User: What is the target, and where does the binder sit on it?

Target sequence: MYKIMTICVNGVGTSIMAKKLVSNSISELGYNIKDIEIDETSFSKVETVSCDLLITTAGLGERIPDSVRSHIDVVTVVNMISGKEKMKEALKPYLEKAANDGLISKK

Starting binder: PAWREALERAMRYDDRGLREAARAFRRFVRERRARGEPVDLESEEMRDALELFEEAVRDVEARQ

A model of the two together, with the target as the first chain:
């Protein structure tokens, strides 16, 4: 199971929207959403996060510790309420890598 | 406008996640207005945000 975690700056009221944005972007890129788990975490828990890909906003992205970046791919986007085409663009190389590694499948 | 109607529709339900989503969407619109950016559906960014929010509303409606 490929695991994606999202972190939002304000932490309030965006988890449903962020999950839907990421899920819709994955589906439009042609991957099986069943192979992918999408959850939310908070910036305060980032040092103990366990996932394959971490999606965050630009302000928080600069603050992600090197210890996390050393073993987790980190993607930065403008916001998690809108910008589906930009989200697809950001996710595409990581999803291609995961598919090439046999972790997810394309439809 | 369609985005105002979607917010009104969301208010019909007692769902914490949807109320949080509505709050975030209202803030998104408010901040765009403050920047002088368009809030009508000619804007791709507005259409994307509205579609996403309307999906959240429909998901809650399906659970009723």
């Amino acid at each position: 199971m490929y695991k994606i975690m999202t972190i939002c700056v304000n932490g309030v009221g965006t988890s449903i929207m962020a999950k839907k944005l990421v899920s819709n972007s994955i589906s439009e890129l042609g991957y099986n959403i069943k192979d992918i788990e999408i959850d939310e975490t908070s910036f305060s828990k980032v040092e103990t996060v366990s996932c394959d890909l971490l999606i965050t906003t630009a302000g928080l992205g600069e603050r992600i510790p090197d210890s996390v970046r050393s073993h987790i791919d980190v993607v930065t986007v403008v916001n998690m309420i809108s910008g589906k085409e930009k989200m697809k663009e950001a996710l595409k190389p990581y999803l291609e890598k995961a598919a090439n590694d046999g972790l997810i499948s394309k439809k | 406008p369609a985005w105002r109607e979607a917010l009104e529709r969301a208010m019909r339900y007692d769902d914490r996640g949807l109320r949080e989503a509505a709050r975030a969407f209202r803030r998104f619109v408010r901040e765009r207005r403050a920047r002088g950016e368009p809030v009508d559906l000619e804007s791709e960014e507005m259409r994307d945000a509205l579609e996403l929010f309307e999906e959240a509303v429909r998901d809650v409606e399906a659970r009723q």

Expert: It is a PTS EIIB type-2 domain-containing protein from Eubacteriales. The 64-residue minibinder lays its second and third helices against a target helix bearing G13, M17, K20, L21 and N24, and a loop bearing I81 and S82. All structures and binding outcomes here are computed, not measured. Each mutant is compared with the parent sequence, the best binder so far.

User: What does L18->S + E44->M + L52->V do to the binder? L18 grazes target I16, E44 grazes target E85, and L52, in helix 3, rests against target M17, K20, L21 and I81.

Expert: Predicted affinity is lower, and the mutant has no reliable placement. Losing the hydrophobic L18 may unsettle the binder's fold, but the swaps cannot be judged separately.

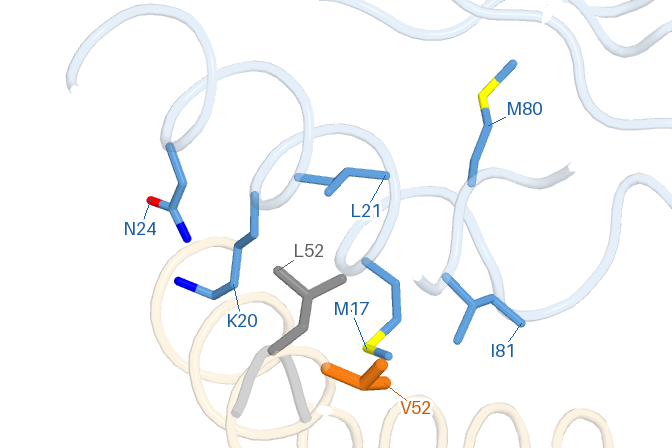
L52->V overlaid on the parent's pose near target M17, K20, L21 and I81, with the old side chain gray, the new one orange and target residues blue. Here and below, any dashes link polar atoms that lie close in one sampled model; the text counts only contacts that most of the models share.

User: What about E45->H + D48->R? In helix 3, E45 makes a backbone hydrogen bond to target S82, and D48 lies against the same serine.

Expert: That is a predicted loss, with the binding mode uncertain. Removing acids and adding arginine probably suits a loop carrying target K84 poorly.

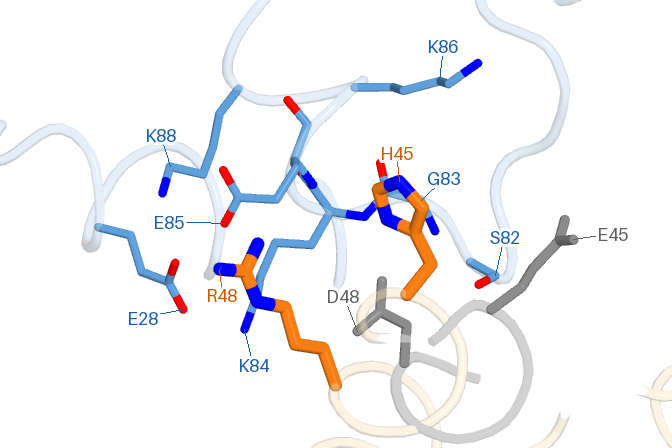
E45->H + D48->R overlaid on the parent's pose near target S82, G83 and K84.

User: And A49->G + L52->I? A49 brushes target M17, I81 and S82, beside L52's patch.

Expert: It comes out behind in the prediction, without a dependable pose. Glycine may loosen helix 3, or isoleucine may fit this spot less well.

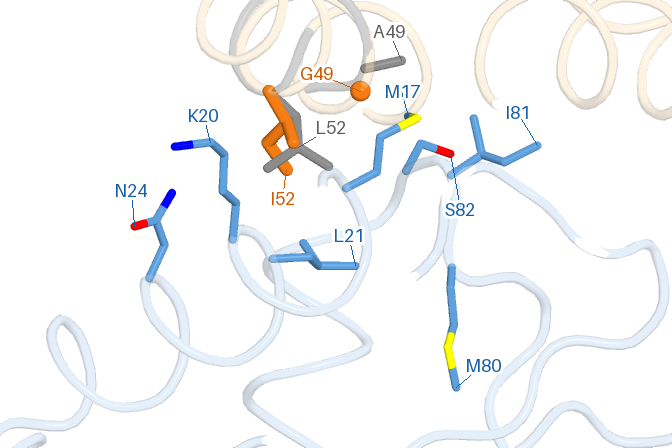
A49->G + L52->I near target M17, L21, I81 and S82.

User: How does E20->L + R23->Q fare? Both are in helix 2, where E20 meets target G13 and R23 has no lasting target contact.

Expert: Predicted affinity is about unchanged, so the parent sequence stays. L20 leans on target V12, Q23 stays clear, and binder E55 stops packing against target K20. The gained and lost contacts may cancel.

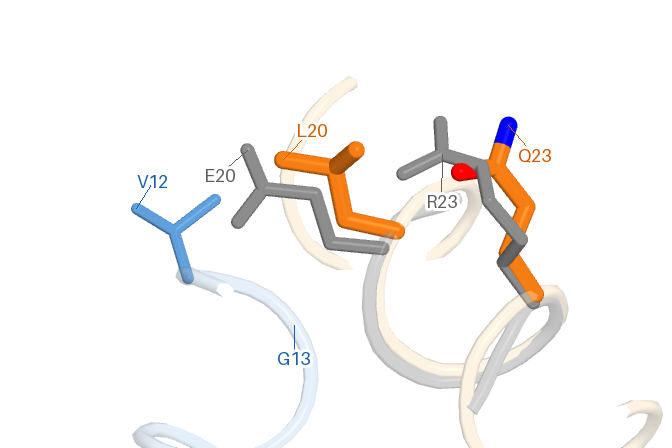
E20->L + R23->Q near target V12 and G13.

User: Take E20->A + L52->V + A56->L. E20 meets target G13, L52 covers target M17, K20, L21 and I81, and A56 touches target K20.

Expert: This is a predicted gain, and it becomes the parent sequence. A20 only skims target V12 and G13. V52 keeps target M17, K20 and L21, while L56 spreads across target I16, M17 and K20. Binder F25 reaches target M17 as binder A21 and F53 ease away. Binder D48 gains a hydrogen bond to the target G83 backbone, though binder E45 loses its bond and binder E51 nears the like-charged target E28.

Leucine plausibly covers the greasy patch better than alanine, with valine making room one turn away. Since V52 also appears in a losing mutant, the credit belongs to the combination.

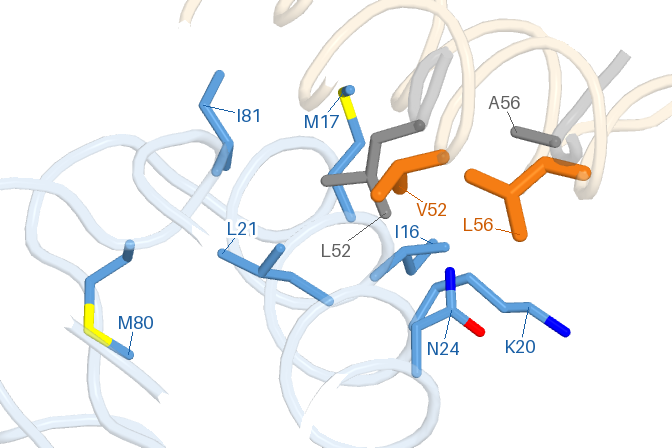
L52->V + A56->L near target I16, M17, K20 and L21.

User: What happens with G17->A + F28->Y + D48->P? In helix 2, G17 grazes target I16 and F28 lies against target I81 and S82. D48 contacts target S82 and K84 and hydrogen bonds to the target's G83 and K84 backbone.

Expert: Predicted affinity is much lower, and no trustworthy complex emerges. Proline is a likely culprit, since it strains helices and lacks the carboxylate that accepts those hydrogen bonds.

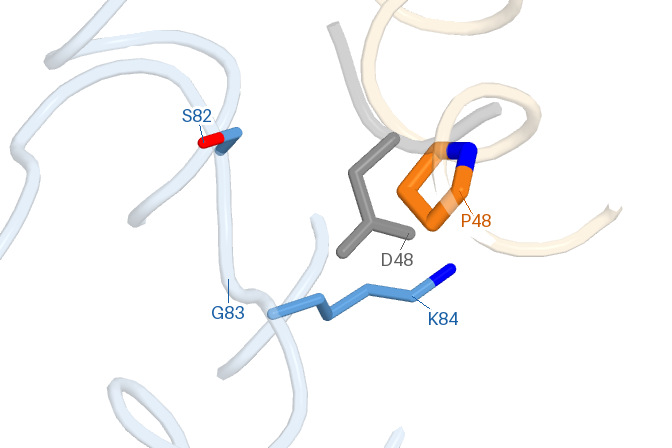
D48->P overlaid on the parent's pose near target S82, G83 and K84.

User: And F53->L + E55->D? F53 just brushes target M17. E55 lies against target K20, forms a salt bridge with it and hydrogen bonds to target N24.

Expert: The mutant comes out ahead in the prediction and is the new parent sequence. L53 still only brushes target M17. D55 keeps the packing and hydrogen bond but not the salt bridge, and binder E45 regains its backbone bond to target S82. Smaller side chains may let helix 3 settle better, though the contacts explain this only partly.

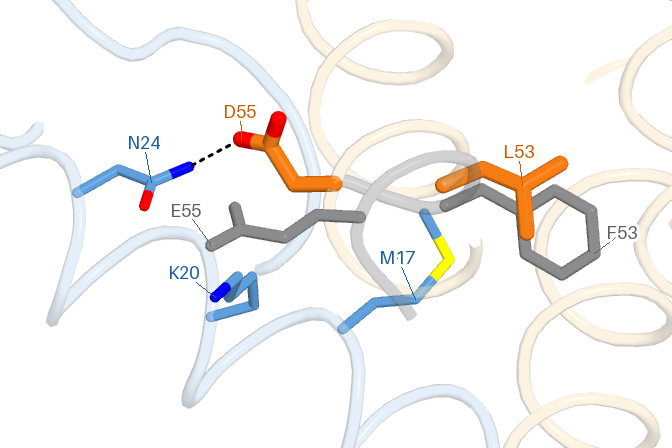
F53->L + E55->D near target M17, K20 and N24.

User: How about F25->Y + F28->Y + E51->M? F25 rests on target M17 and F28 on target I81 and S82. E51 sits near target E28 and forms a salt bridge with target K84.

Expert: The result is a predicted loss. Both tyrosines keep the packing, and Y28 adds a hydrogen bond to target N79, but M51 makes no lasting contact. Losing the salt bridge may outweigh relief from repulsion, or the hydroxyls may be costly to bury.

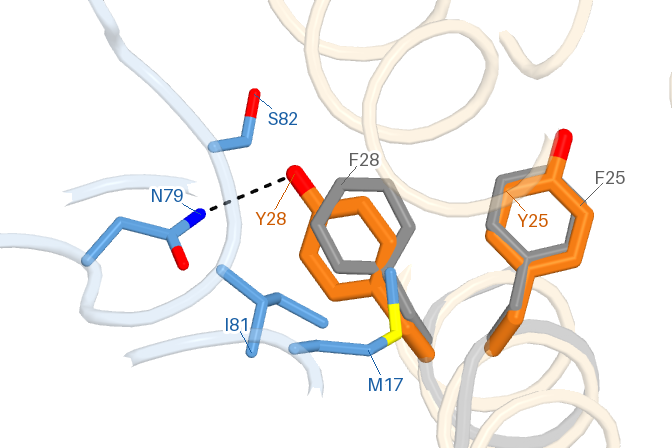
F25->Y + F28->Y near target M17, N79, I81 and S82.

User: What does F28->V + E45->K give? F28 covers target I81 and S82, and E45 has its backbone bond to that serine.

Expert: It falls far behind in the prediction. V28 hardly reaches target I81 and K45 merely grazes target S82, although binder D48 now leans on target K84. Valine seems too short, and the reversed charge may also hurt.

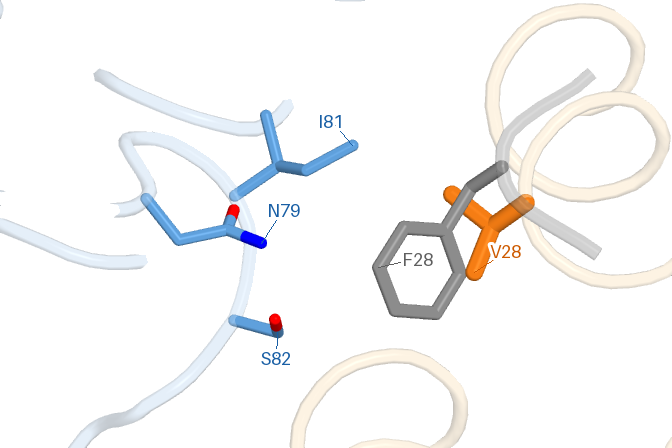
F28->V near target N79, I81 and S82.

User: And F28->I + A49->G, with F28 on that same loop and A49 brushing target M17, I81 and S82?

Expert: Predicted affinity is lower. I28 holds target I81 but not S82, and G49 only skims target M17. Binder E45 trades its hydrogen bond for simple contact with target S82, and binder L56 leaves target M17. Both swaps remove bulk, which probably loosens the fit.

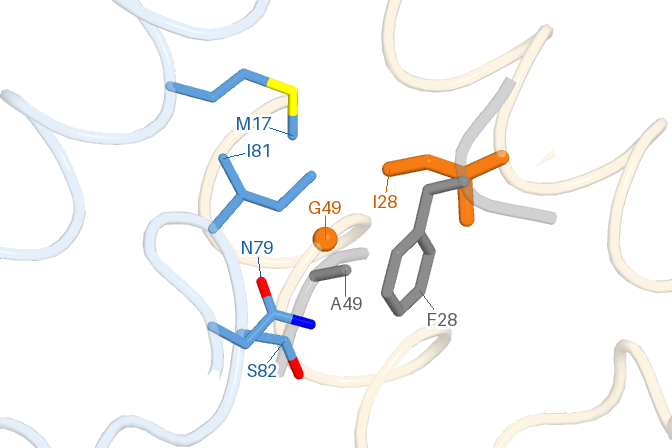
F28->I + A49->G near target M17, I81 and S82.

User: V52->L + L56->A restores two starting residues. V52 contacts target M17, K20 and L21, and L56 contacts target I16, M17 and K20. What follows?

Expert: A large predicted loss follows, and the docking becomes uncertain. This supports V52 and L56 as a useful pair in this parent sequence, without separating their contributions.

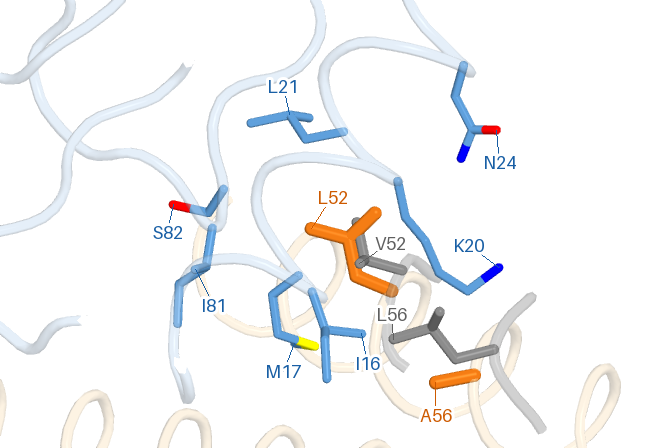
V52->L + L56->A near target I16, M17, K20 and L21.

User: What about D55->P + L56->Y? D55 touches target K20 and hydrogen bonds to target N24, while L56 covers the patch at target I16.

Expert: Predicted affinity is far lower, with no convincing pose. Proline would remove the hydrogen bond and may kink the helix, while tyrosine could crowd the patch.

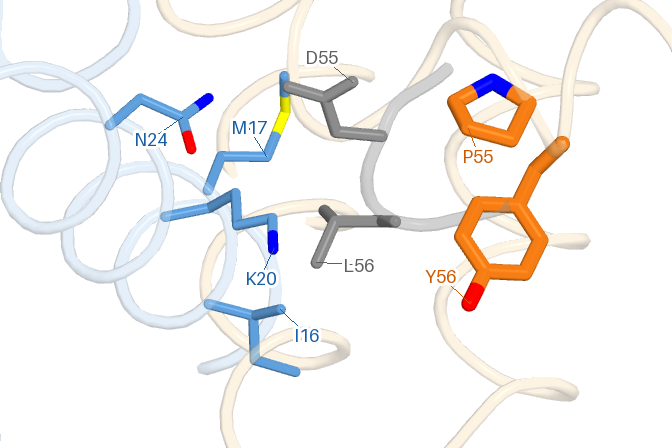
D55->P + L56->Y overlaid on the parent's pose near target I16, M17, K20 and N24.

User: How does A21->H + D48->E do? A21, in helix 2, lightly touches target G13, I16 and M17. D48 bonds to the target's G83 and K84 backbone.

Expert: It comes out well behind in the prediction and cannot be placed reliably. Histidine may be too large there. Glutamate keeps the charge, but its extra length could misplace the carboxylate.

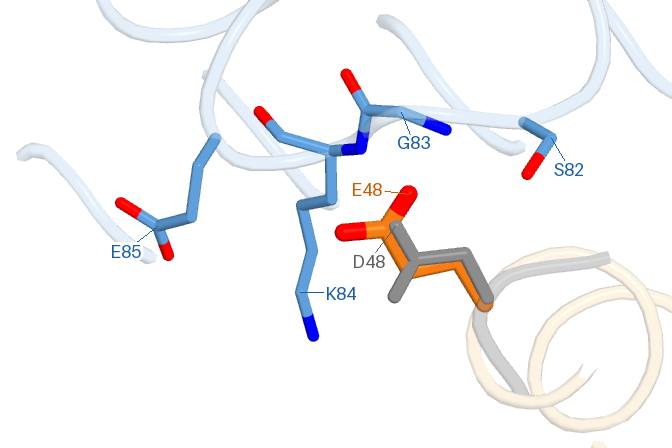
D48->E overlaid on the parent's pose near target S82, G83 and K84.

User: And G17->F + F28->D + L56->E? G17 grazes target I16, F28 covers target I81 and S82, and L56 covers target I16, M17 and K20.

Expert: The predicted loss is large, and the arrangement is unresolved. Acids replace hydrophobic side chains on both parts of the site, where burying charge is probably expensive.

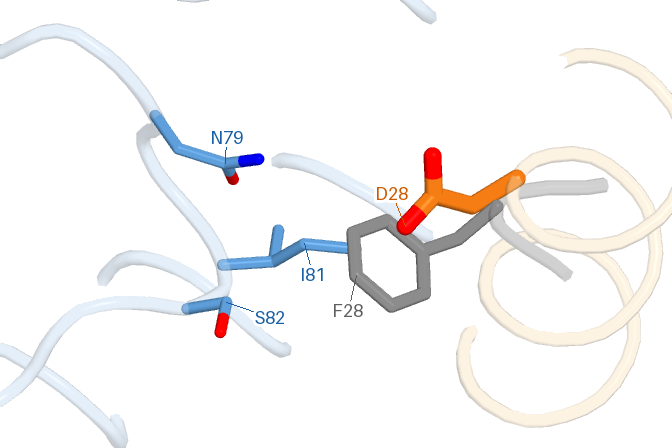
F28->D overlaid on the parent's pose near target N79, I81 and S82.

User: Consider A49->L + V52->A + D59->Q. A49 brushes target M17, I81 and S82, V52 contacts target M17, K20 and L21, and D59 forms a salt bridge with target K20.

Expert: Predicted affinity is much lower, and the pose is doubtful. Leucine may crowd the center, alanine may leave a gap, and neutral glutamine cannot keep the salt bridge.

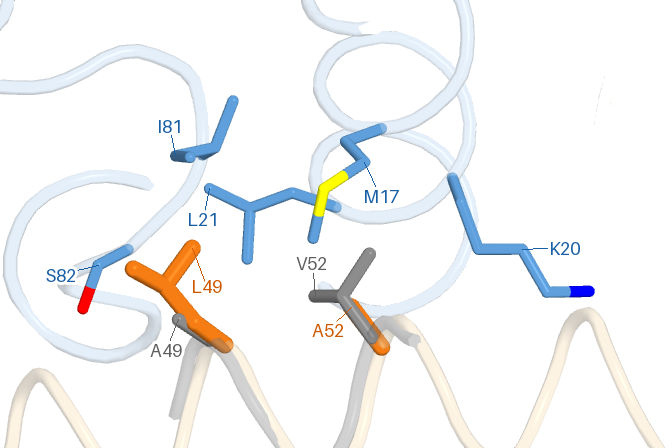
A49->L + V52->A overlaid on the parent's pose near target M17, K20, L21 and I81.

User: What of G17->E + A21->Y + A49->D? All make light contact: G17 with target I16, A21 with target G13, I16 and M17, and A49 with target M17, I81 and S82.

Expert: This mutant lands far behind in the prediction, with no settled binding mode. Light contact need not mean spare room, and these small residues may be what lets the helices approach closely.

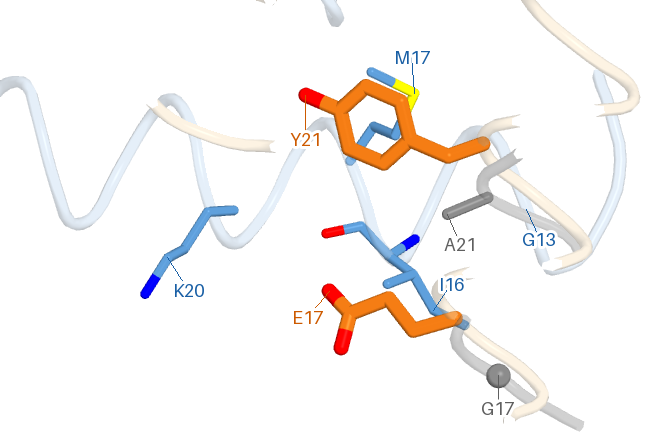
G17->E + A21->Y overlaid on the parent's pose near target G13, I16 and M17.

User: How about Y13->S + E45->D? Y13 sits in a loop without lasting target contact, and E45 makes its backbone bond to target S82.

Expert: Predicted affinity is higher, and this becomes the parent sequence. S13 also stays off the target and D45 keeps the bond, so the contacts do not explain the gain.

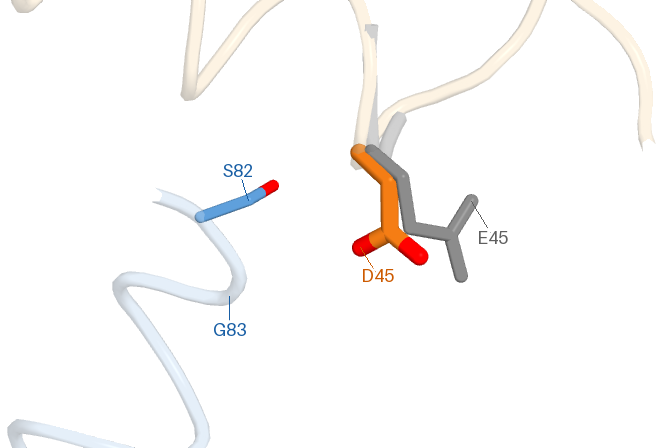
E45->D near target S82 and G83.

User: And A21->L + D48->F + V52->W? A21 now rests on target M17, D48 bonds to the target's G83 and K84 backbone, and V52 contacts target M17, K20 and L21.

Expert: That brings a large predicted loss and no credible placement. The added bulk probably pushes the surfaces apart, and phenylalanine cannot replace aspartate's hydrogen bonds.

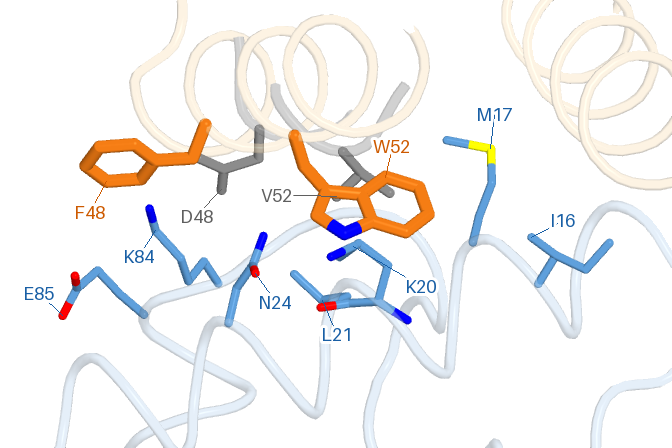
D48->F + V52->W overlaid on the parent's pose near target M17, K20, L21 and K84.

User: Which design is best overall?

Expert: The one carrying Y13->S + E20->A + E45->D + L52->V + F53->L + E55->D + A56->L. Its predicted affinity is far higher than the starting binder's, and its interface is modelled with confidence.

Final binder: PAWREALERAMRSDDRGLRAAARAFRRFVRERRARGEPVDLESEDMRDALEVLEDLVRDVEARQ

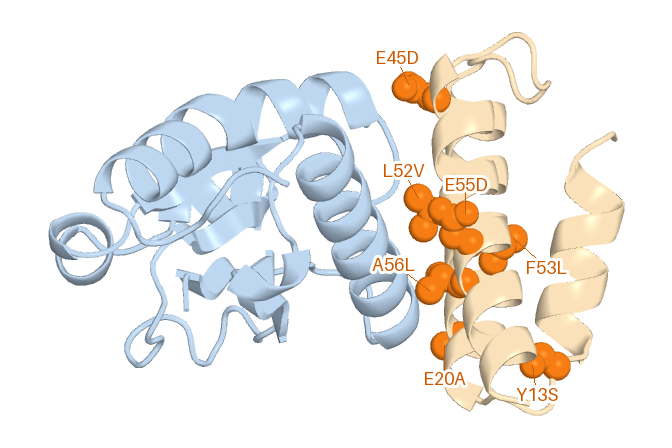
The whole final complex, with the target pale blue, the binder pale orange and side chains that differ from the start as orange spheres.

User: So what does this target want from a binder?

Expert: The predictions favor a snug hydrophobic center. Binder V52 and L56 together cover target I16, M17, K20 and L21, with binder A21 and F25 also on target M17. Binder F28 spans target I81 and S82, and every mutant replacing it falls behind, though always with other swaps.

Around that center they favor acids: binder D45 at target S82, D48 at the target's G83 and K84 backbone, E51 with target K84, D55 with target N24 and D59 with target K20. Binder A24 and R27 also meet target T14, but no swap tests them.

They favor keeping binder G17, A21 and A49 small, though not shrinking A49 to glycine. Judging from combined swaps, the things to avoid are proline in helix 3, positive charge facing the target's K84 loop, acids on the hydrophobic patches, and oversized side chains at the center.